# Design review: a minibinder against a Thermococcus DUF835 protein

The target was a DUF835 domain-containing protein from an unclassified Thermococcus.

Target sequence: MMLVGITTYSFLTINPPEMPIIKIPRGGAFYTTSKDTVERLIRTMQETGNGVLITRDPPKDLRPLFQVFWVTKAAKGQVSDNIIAVSPTDIGILVDIVKKYLDSGHSLVVLDGFEYLVLENGFESTLKFLLSLKDFAISQGGTLVLLLEPRAFSEKQLKIIQREFEEFEF

Starting binder: PSFEGLSPEERRRRIEERLKRRAKRALYRMFEFAKERGLSPEEVEELWEEFKEVAREFGLDPEDFELDFDILLILYKHDR

Nothing was measured in a laboratory: every structure and every effect was a computed prediction.

## p.Ile71Val and p.Ile74Leu

In binder helix 3, Ile71 and Ile74 lay against target Ile97 and Lys100, with Ile71 also touching Tyr101. Predicted affinity rose, and this variant became the current lead. Val71 let go of Lys100, while Leu74 additionally reached target Ile93 and Asp96. The reshaped pair may have fitted this largely nonpolar surface better, though neither mutation was tested alone.

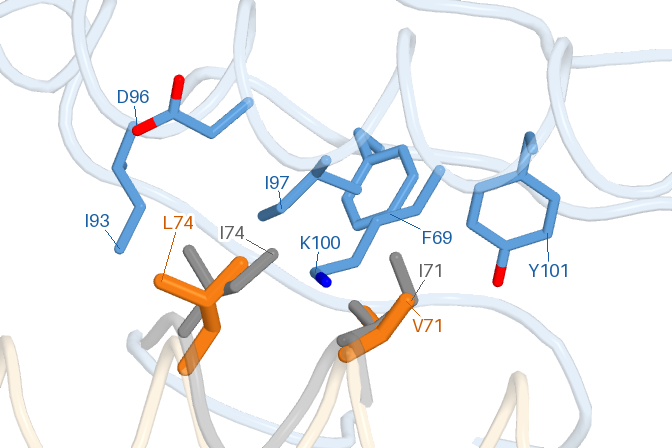
Mutations p.Ile71Val and p.Ile74Leu (old side chains gray, new orange) beside target Ile93, Asp96, Ile97, Lys100 and Tyr101 (blue). In every panel, a dashed line is a polar contact in that particular model; only those that persist from model to model count as bonds in the text.

## p.Lys24Glu and p.Leu74Asp

Lys24, in binder helix 1, hydrogen-bonded to target Asn82, and Leu74 covered target Ile93, Asp96, Ile97 and Lys100. By the model, the variant was far less likely to bind. It could not be placed reliably, but a carboxylate among isoleucines and beside Asp96 would plausibly be costly.

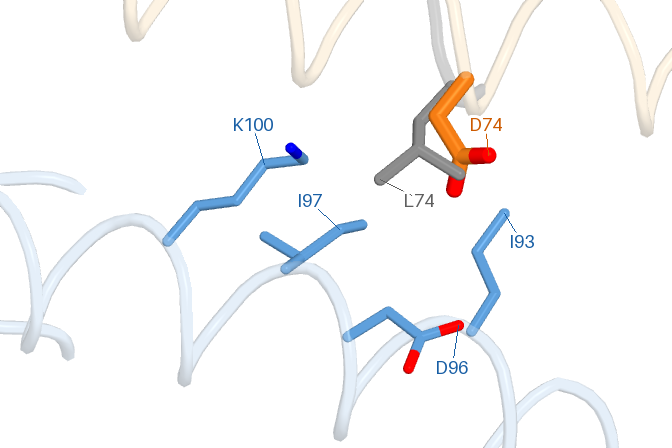
Mutation p.Leu74Asp, overlaid on the earlier pose, with target Ile93, Asp96, Ile97 and Lys100.

## p.Glu32Gln and p.Leu74Tyr

Binder Glu32, in helix 1, had no lasting target contact, whereas Leu74 occupied the patch around target Ile97. The pair was predicted to impair binding. Tyr74 hydrogen-bonded to target Asp96, but the binder moved: its Asp70, Leu75 and His78 lost interactions with target Lys100, Ile97 and Asp90, respectively. Accommodating the ring probably cost more than the new bond returned.

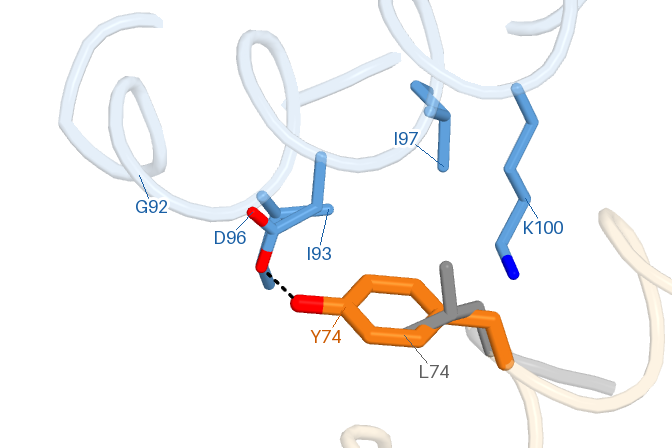
Mutation p.Leu74Tyr near target Ile93, Asp96, Ile97 and Lys100.

## p.Tyr28Lys and p.Asp79Asn

Binder Tyr28 (helix 1) rested on target Gln78, and binder Asp79 (helix 3) formed a salt bridge with target Lys76. Predicted affinity fell. Lys28 kept Gln78 and bonded to the backbone of target Asp81, but Asn79 merely touched Lys76, and the shifted binder lost its Lys24 bond to target Asn82. Either polar loss could have contributed.

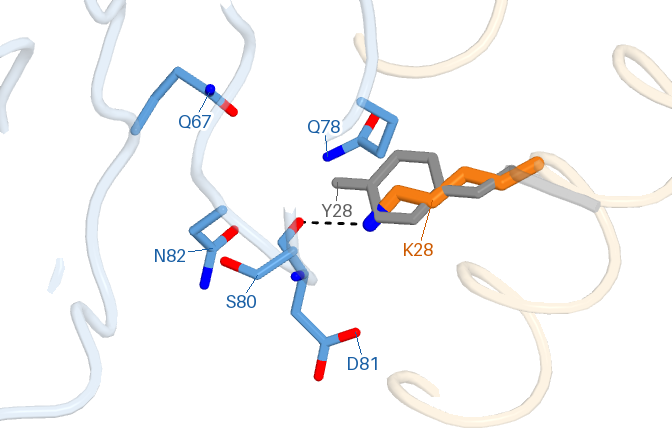
Mutation p.Tyr28Lys with target Gln78, Asp81 and Asn82.

## p.Leu74Phe and p.His78Tyr

Binder His78, a helical turn beyond Leu74, hydrogen-bonded to target Asp90, and both residues touched target Ile93. The variant was predicted to bind much more weakly. Both replacements kept their partners, yet the binder moved and its Asp70 left target Lys100. The added bulk may have displaced helix 3.

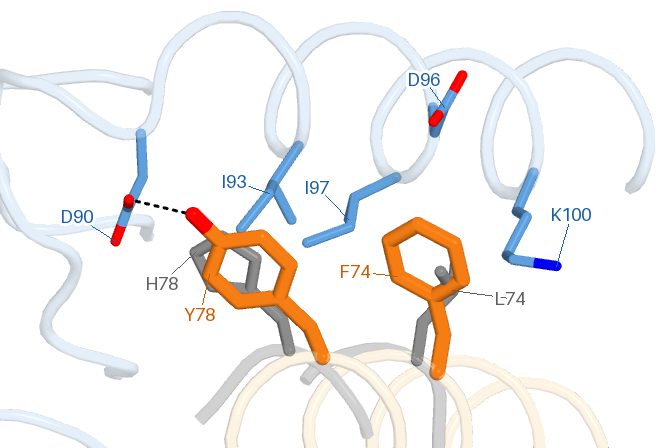
Mutations p.Leu74Phe and p.His78Tyr facing target Asp90, Ile93, Asp96, Ile97 and Lys100.

## p.Arg25Asn and p.His78Lys

Arg25, in binder helix 1, formed a salt bridge with target Asp81, while binder His78 bonded to target Asp90. These mutations lowered predicted affinity. Asn25 hydrogen-bonded to target Gln78 instead, and Lys78 retained only target Ile93. Releasing both aspartates was the likely cost; lysine's positive charge did not secure a pairing with Asp90.

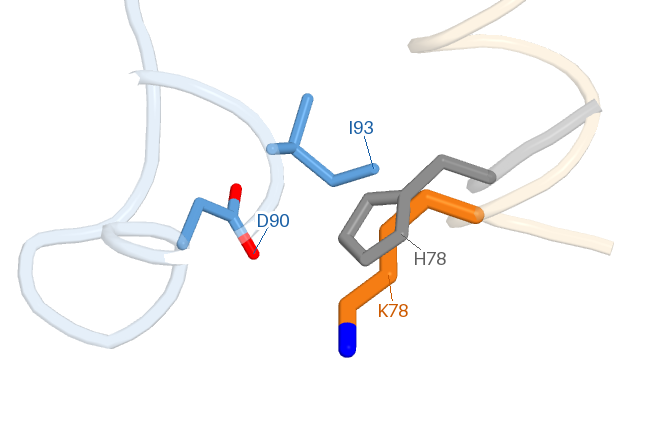
Mutation p.His78Lys beside target Asp90 and Ile93.

## p.Tyr28Arg and p.Asp70Asn

Binder Tyr28 contacted target Gln78, and Asp70, in binder helix 3, leaned on target Lys100. Predicted affinity dropped sharply. Arg28 gained a salt bridge and a backbone hydrogen bond with target Asp81, but binder Lys24 lost target Asn82, as in the Lys28 variant. Asn70 stayed against Lys100 without a complementary charge. Both changes may have outweighed the new bridge.

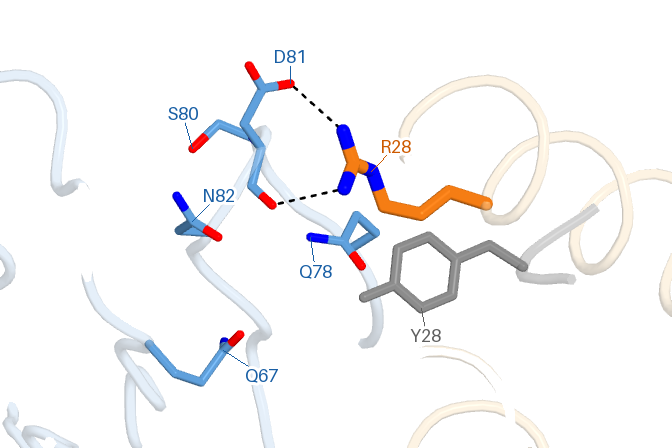
Mutation p.Tyr28Arg with target Gln78, Asp81 and Asn82.

## p.Glu32His and p.Leu74Ile

Binder Glu32 lacked a stable partner, and Leu74 sat on the target's Ile97 patch. Predicted affinity was essentially unchanged, so the current lead stayed. His32 found no partner either, and in a shifted pose Ile74 touched only target Ile97 and Lys100. Leucine's extra reach therefore seemed dispensable, suggesting that Val71 mattered in the first variant.

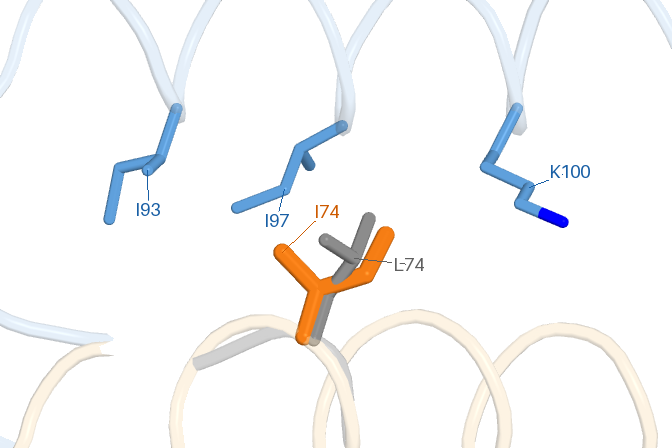
Mutation p.Leu74Ile, with the old binder overlaid on the new pose, near target Ile93, Ile97 and Lys100.

## p.Asp70Tyr and p.Asp79Tyr

These two aspartates of binder helix 3 met target Lys100 and Lys76, respectively. The model made the variant less likely to bind. The binder shifted, leaving Tyr70 without a steady contact, while Tyr79 touched target Lys76 and hydrogen-bonded to Asp90 and the Ser87 backbone. Those bonds apparently did not replace the attraction between acids and lysines.

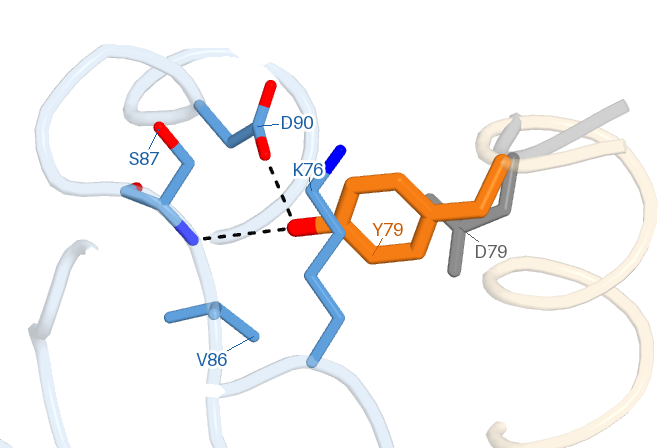
Mutation p.Asp79Tyr among target Lys76, Val86, Ser87 and Asp90.

## p.Leu74Ile and p.Leu75Tyr

In binder helix 3, Leu74 and Leu75 shared target Ile97, with Leu75 also meeting Ile84. The mutations were predicted to impair binding severely. Tyr75 left both isoleucines for target Val86 and Ile93, bonding to the Gly77 and Ala85 backbones. Since Ile74 had been tolerated earlier, the likelier cause was a large polar ring in a site suited to leucine.

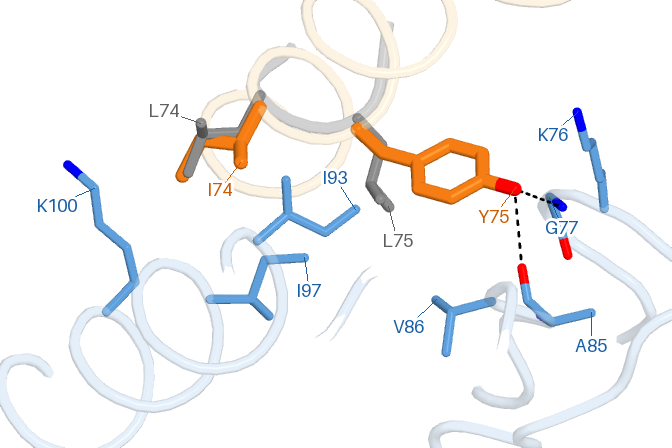
Mutations p.Leu75Tyr and p.Leu74Ile with target Gly77, Ala85, Val86, Ile93 and Ile97.

## p.Leu67Gln and p.His78Lys

Leu67, early in binder helix 3, nestled against target Lys100, Tyr101 and Ser104, while binder His78 engaged target Asp90 and Ile93. Predicted affinity fell steeply, and no dependable binding arrangement emerged. The earlier Lys78 variant had suffered less, hinting that a polar amide at position 67 removed an important hydrophobic anchor.

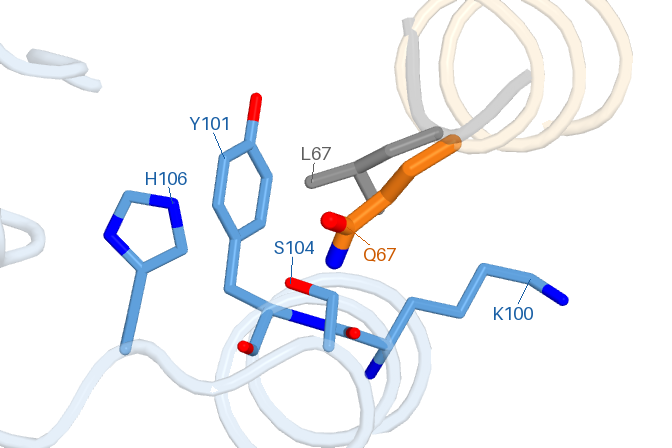
Mutation p.Leu67Gln, overlaid on the earlier pose, with target Lys100, Tyr101, Ser104 and His106.

## p.Tyr28Ser and p.Leu74Trp

Binder Tyr28 lay on target Gln78, and binder Leu74 on the target's Ile97 patch. Binding became far less likely, by the model. The binder's placement was too uncertain to supply an explanation, although serine would offer little packing surface and tryptophan might crowd the patch.

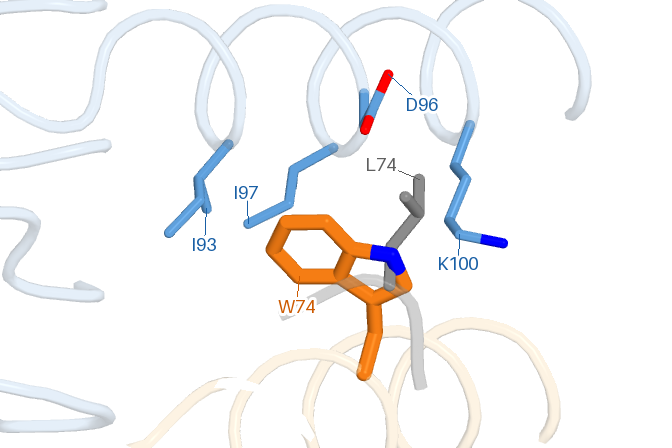
Mutation p.Leu74Trp against target Ile93, Asp96, Ile97 and Lys100.

## p.Arg22Met and p.Arg80Gln

Neither Arg22, in binder helix 1, nor Arg80, at the binder's C terminus, consistently touched the target. The variant was predicted to bind more tightly and became the current lead. Met22 and Gln80 formed no stable contacts either, so the interface did not explain the gain.

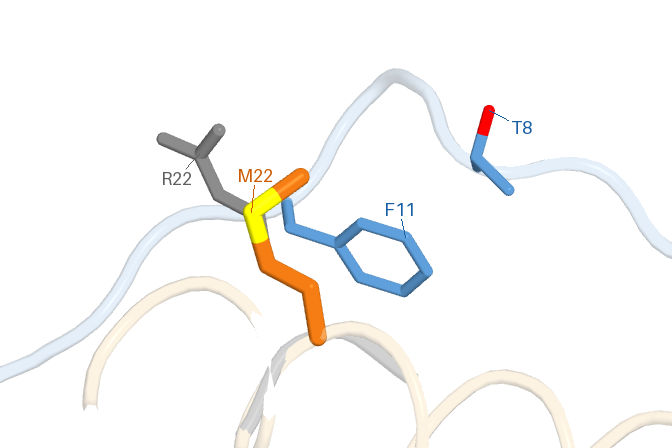
Mutation p.Arg22Met, with the old binder overlaid on the new pose, and target Thr8 and Phe11.

## p.Glu45Asp and p.Leu74Met

Glu45, in binder helix 2, had no regular target partner; Leu74 still covered target Ile93, Asp96, Ile97 and Lys100. Predicted affinity rose, and both mutations entered the current lead. The binder shifted, with Met74 keeping all but Ile93 and Asp45 remaining unengaged. A flexible, unbranched side chain may have let helix 3 settle better, though methionine's contribution was not isolated.

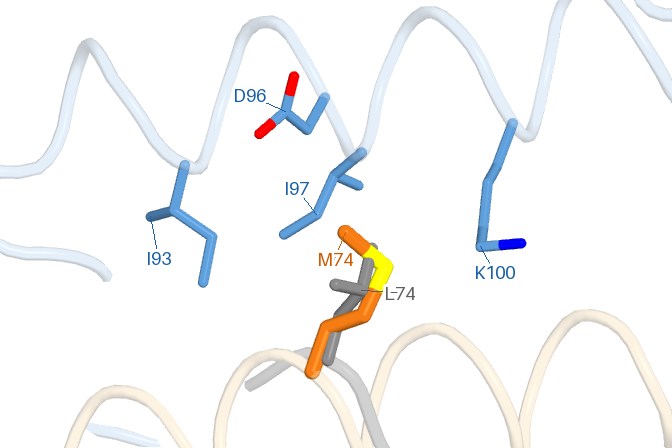
Mutation p.Leu74Met beside target Ile93, Asp96, Ile97 and Lys100.

## p.Leu67Pro and p.Met74Ile

Binder Leu67 touched target Lys100, Tyr101 and Ser104, and binder Met74 touched target Asp96, Ile97 and Lys100. Much weaker binding was predicted. In the altered pose, Pro67 lost Lys100, Ile74 lacked Asp96, and binder Leu75 left Ile97. Proline, having no backbone amide hydrogen, may have distorted the start of helix 3.

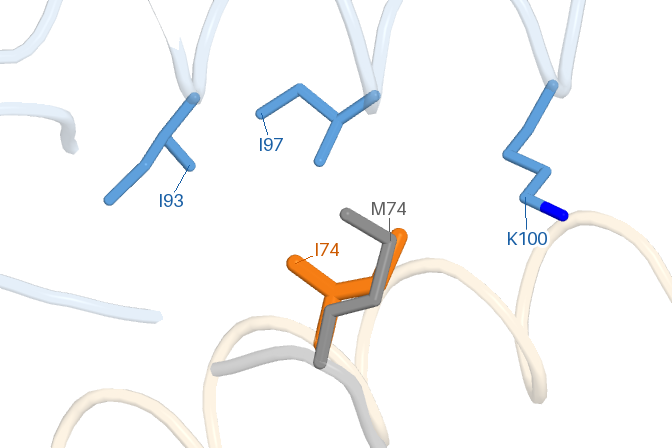
Mutation p.Met74Ile, with the old binder overlaid on the new pose, near target Ile93, Ile97 and Lys100.

## p.Arg25Leu and p.Met74Phe

Binder Arg25 paired with target Asp81 close to the like-charged target Arg63, while binder Met74 spanned target Asp96, Ile97 and Lys100. Predicted affinity fell a long way. Leu25 touched Asp81 without a salt bridge, and the binder moved, taking its Phe74 and Asp70 off Lys100. The lost ion pair and the rigid ring probably outweighed any relief from Arg63 repulsion.

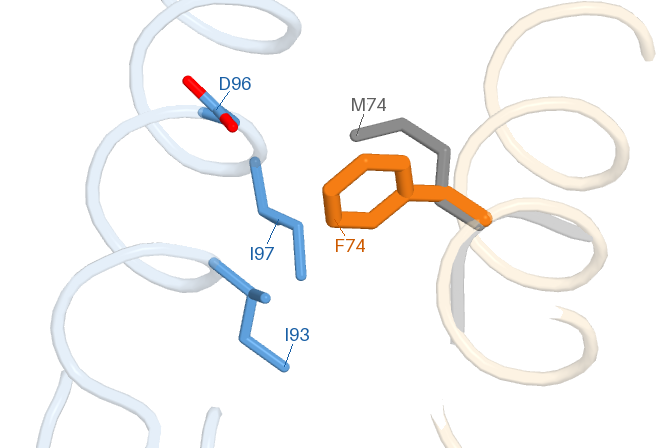
Mutation p.Met74Phe, with the old binder overlaid on the new pose, near target Ile93, Asp96 and Ile97.

## The resulting design

The best design carried p.Arg22Met, p.Glu45Asp, p.Ile71Val, p.Ile74Met and p.Arg80Gln. It was predicted to bind far more tightly than the starting binder, through a confidently modelled interface.

Final binder: PSFEGLSPEERRRRIEERLKRMAKRALYRMFEFAKERGLSPEEVDELWEEFKEVAREFGLDPEDFELDFDVLLMLYKHDQ

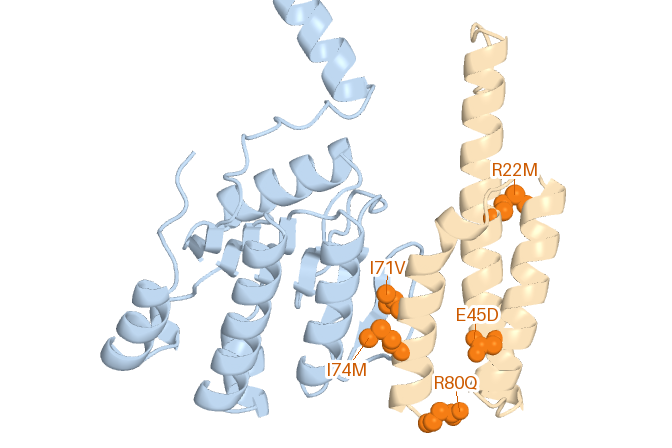
The final complex, with the target pale blue, the binder pale orange and side chains differing from the start as orange spheres.

## What the predictions favored

The predictions favored an aliphatic face on binder helix 3: Leu67 against target Tyr101, Val71 against Ile97 and Tyr101, and Leu75 against Ile84 and Ile97. Binder position 74 accepted methionine, leucine or isoleucine, with methionine in the best design.

Around that face, the preferred designs kept complementary polar pairs. Binder Lys24, Arg25, Asp70, His78 and Asp79 met target Asn82, Asp81, Lys100, Asp90 and Lys76, respectively, and binder Tyr28 rested on target Gln78.

The predictions disfavored variants with an aromatic residue or aspartate at binder position 74, tyrosine at 75, glutamine or proline at 67, or replacements of those polar partners, even when new hydrogen bonds appeared. Because mutations always came in pairs, each single-position preference remained an inference.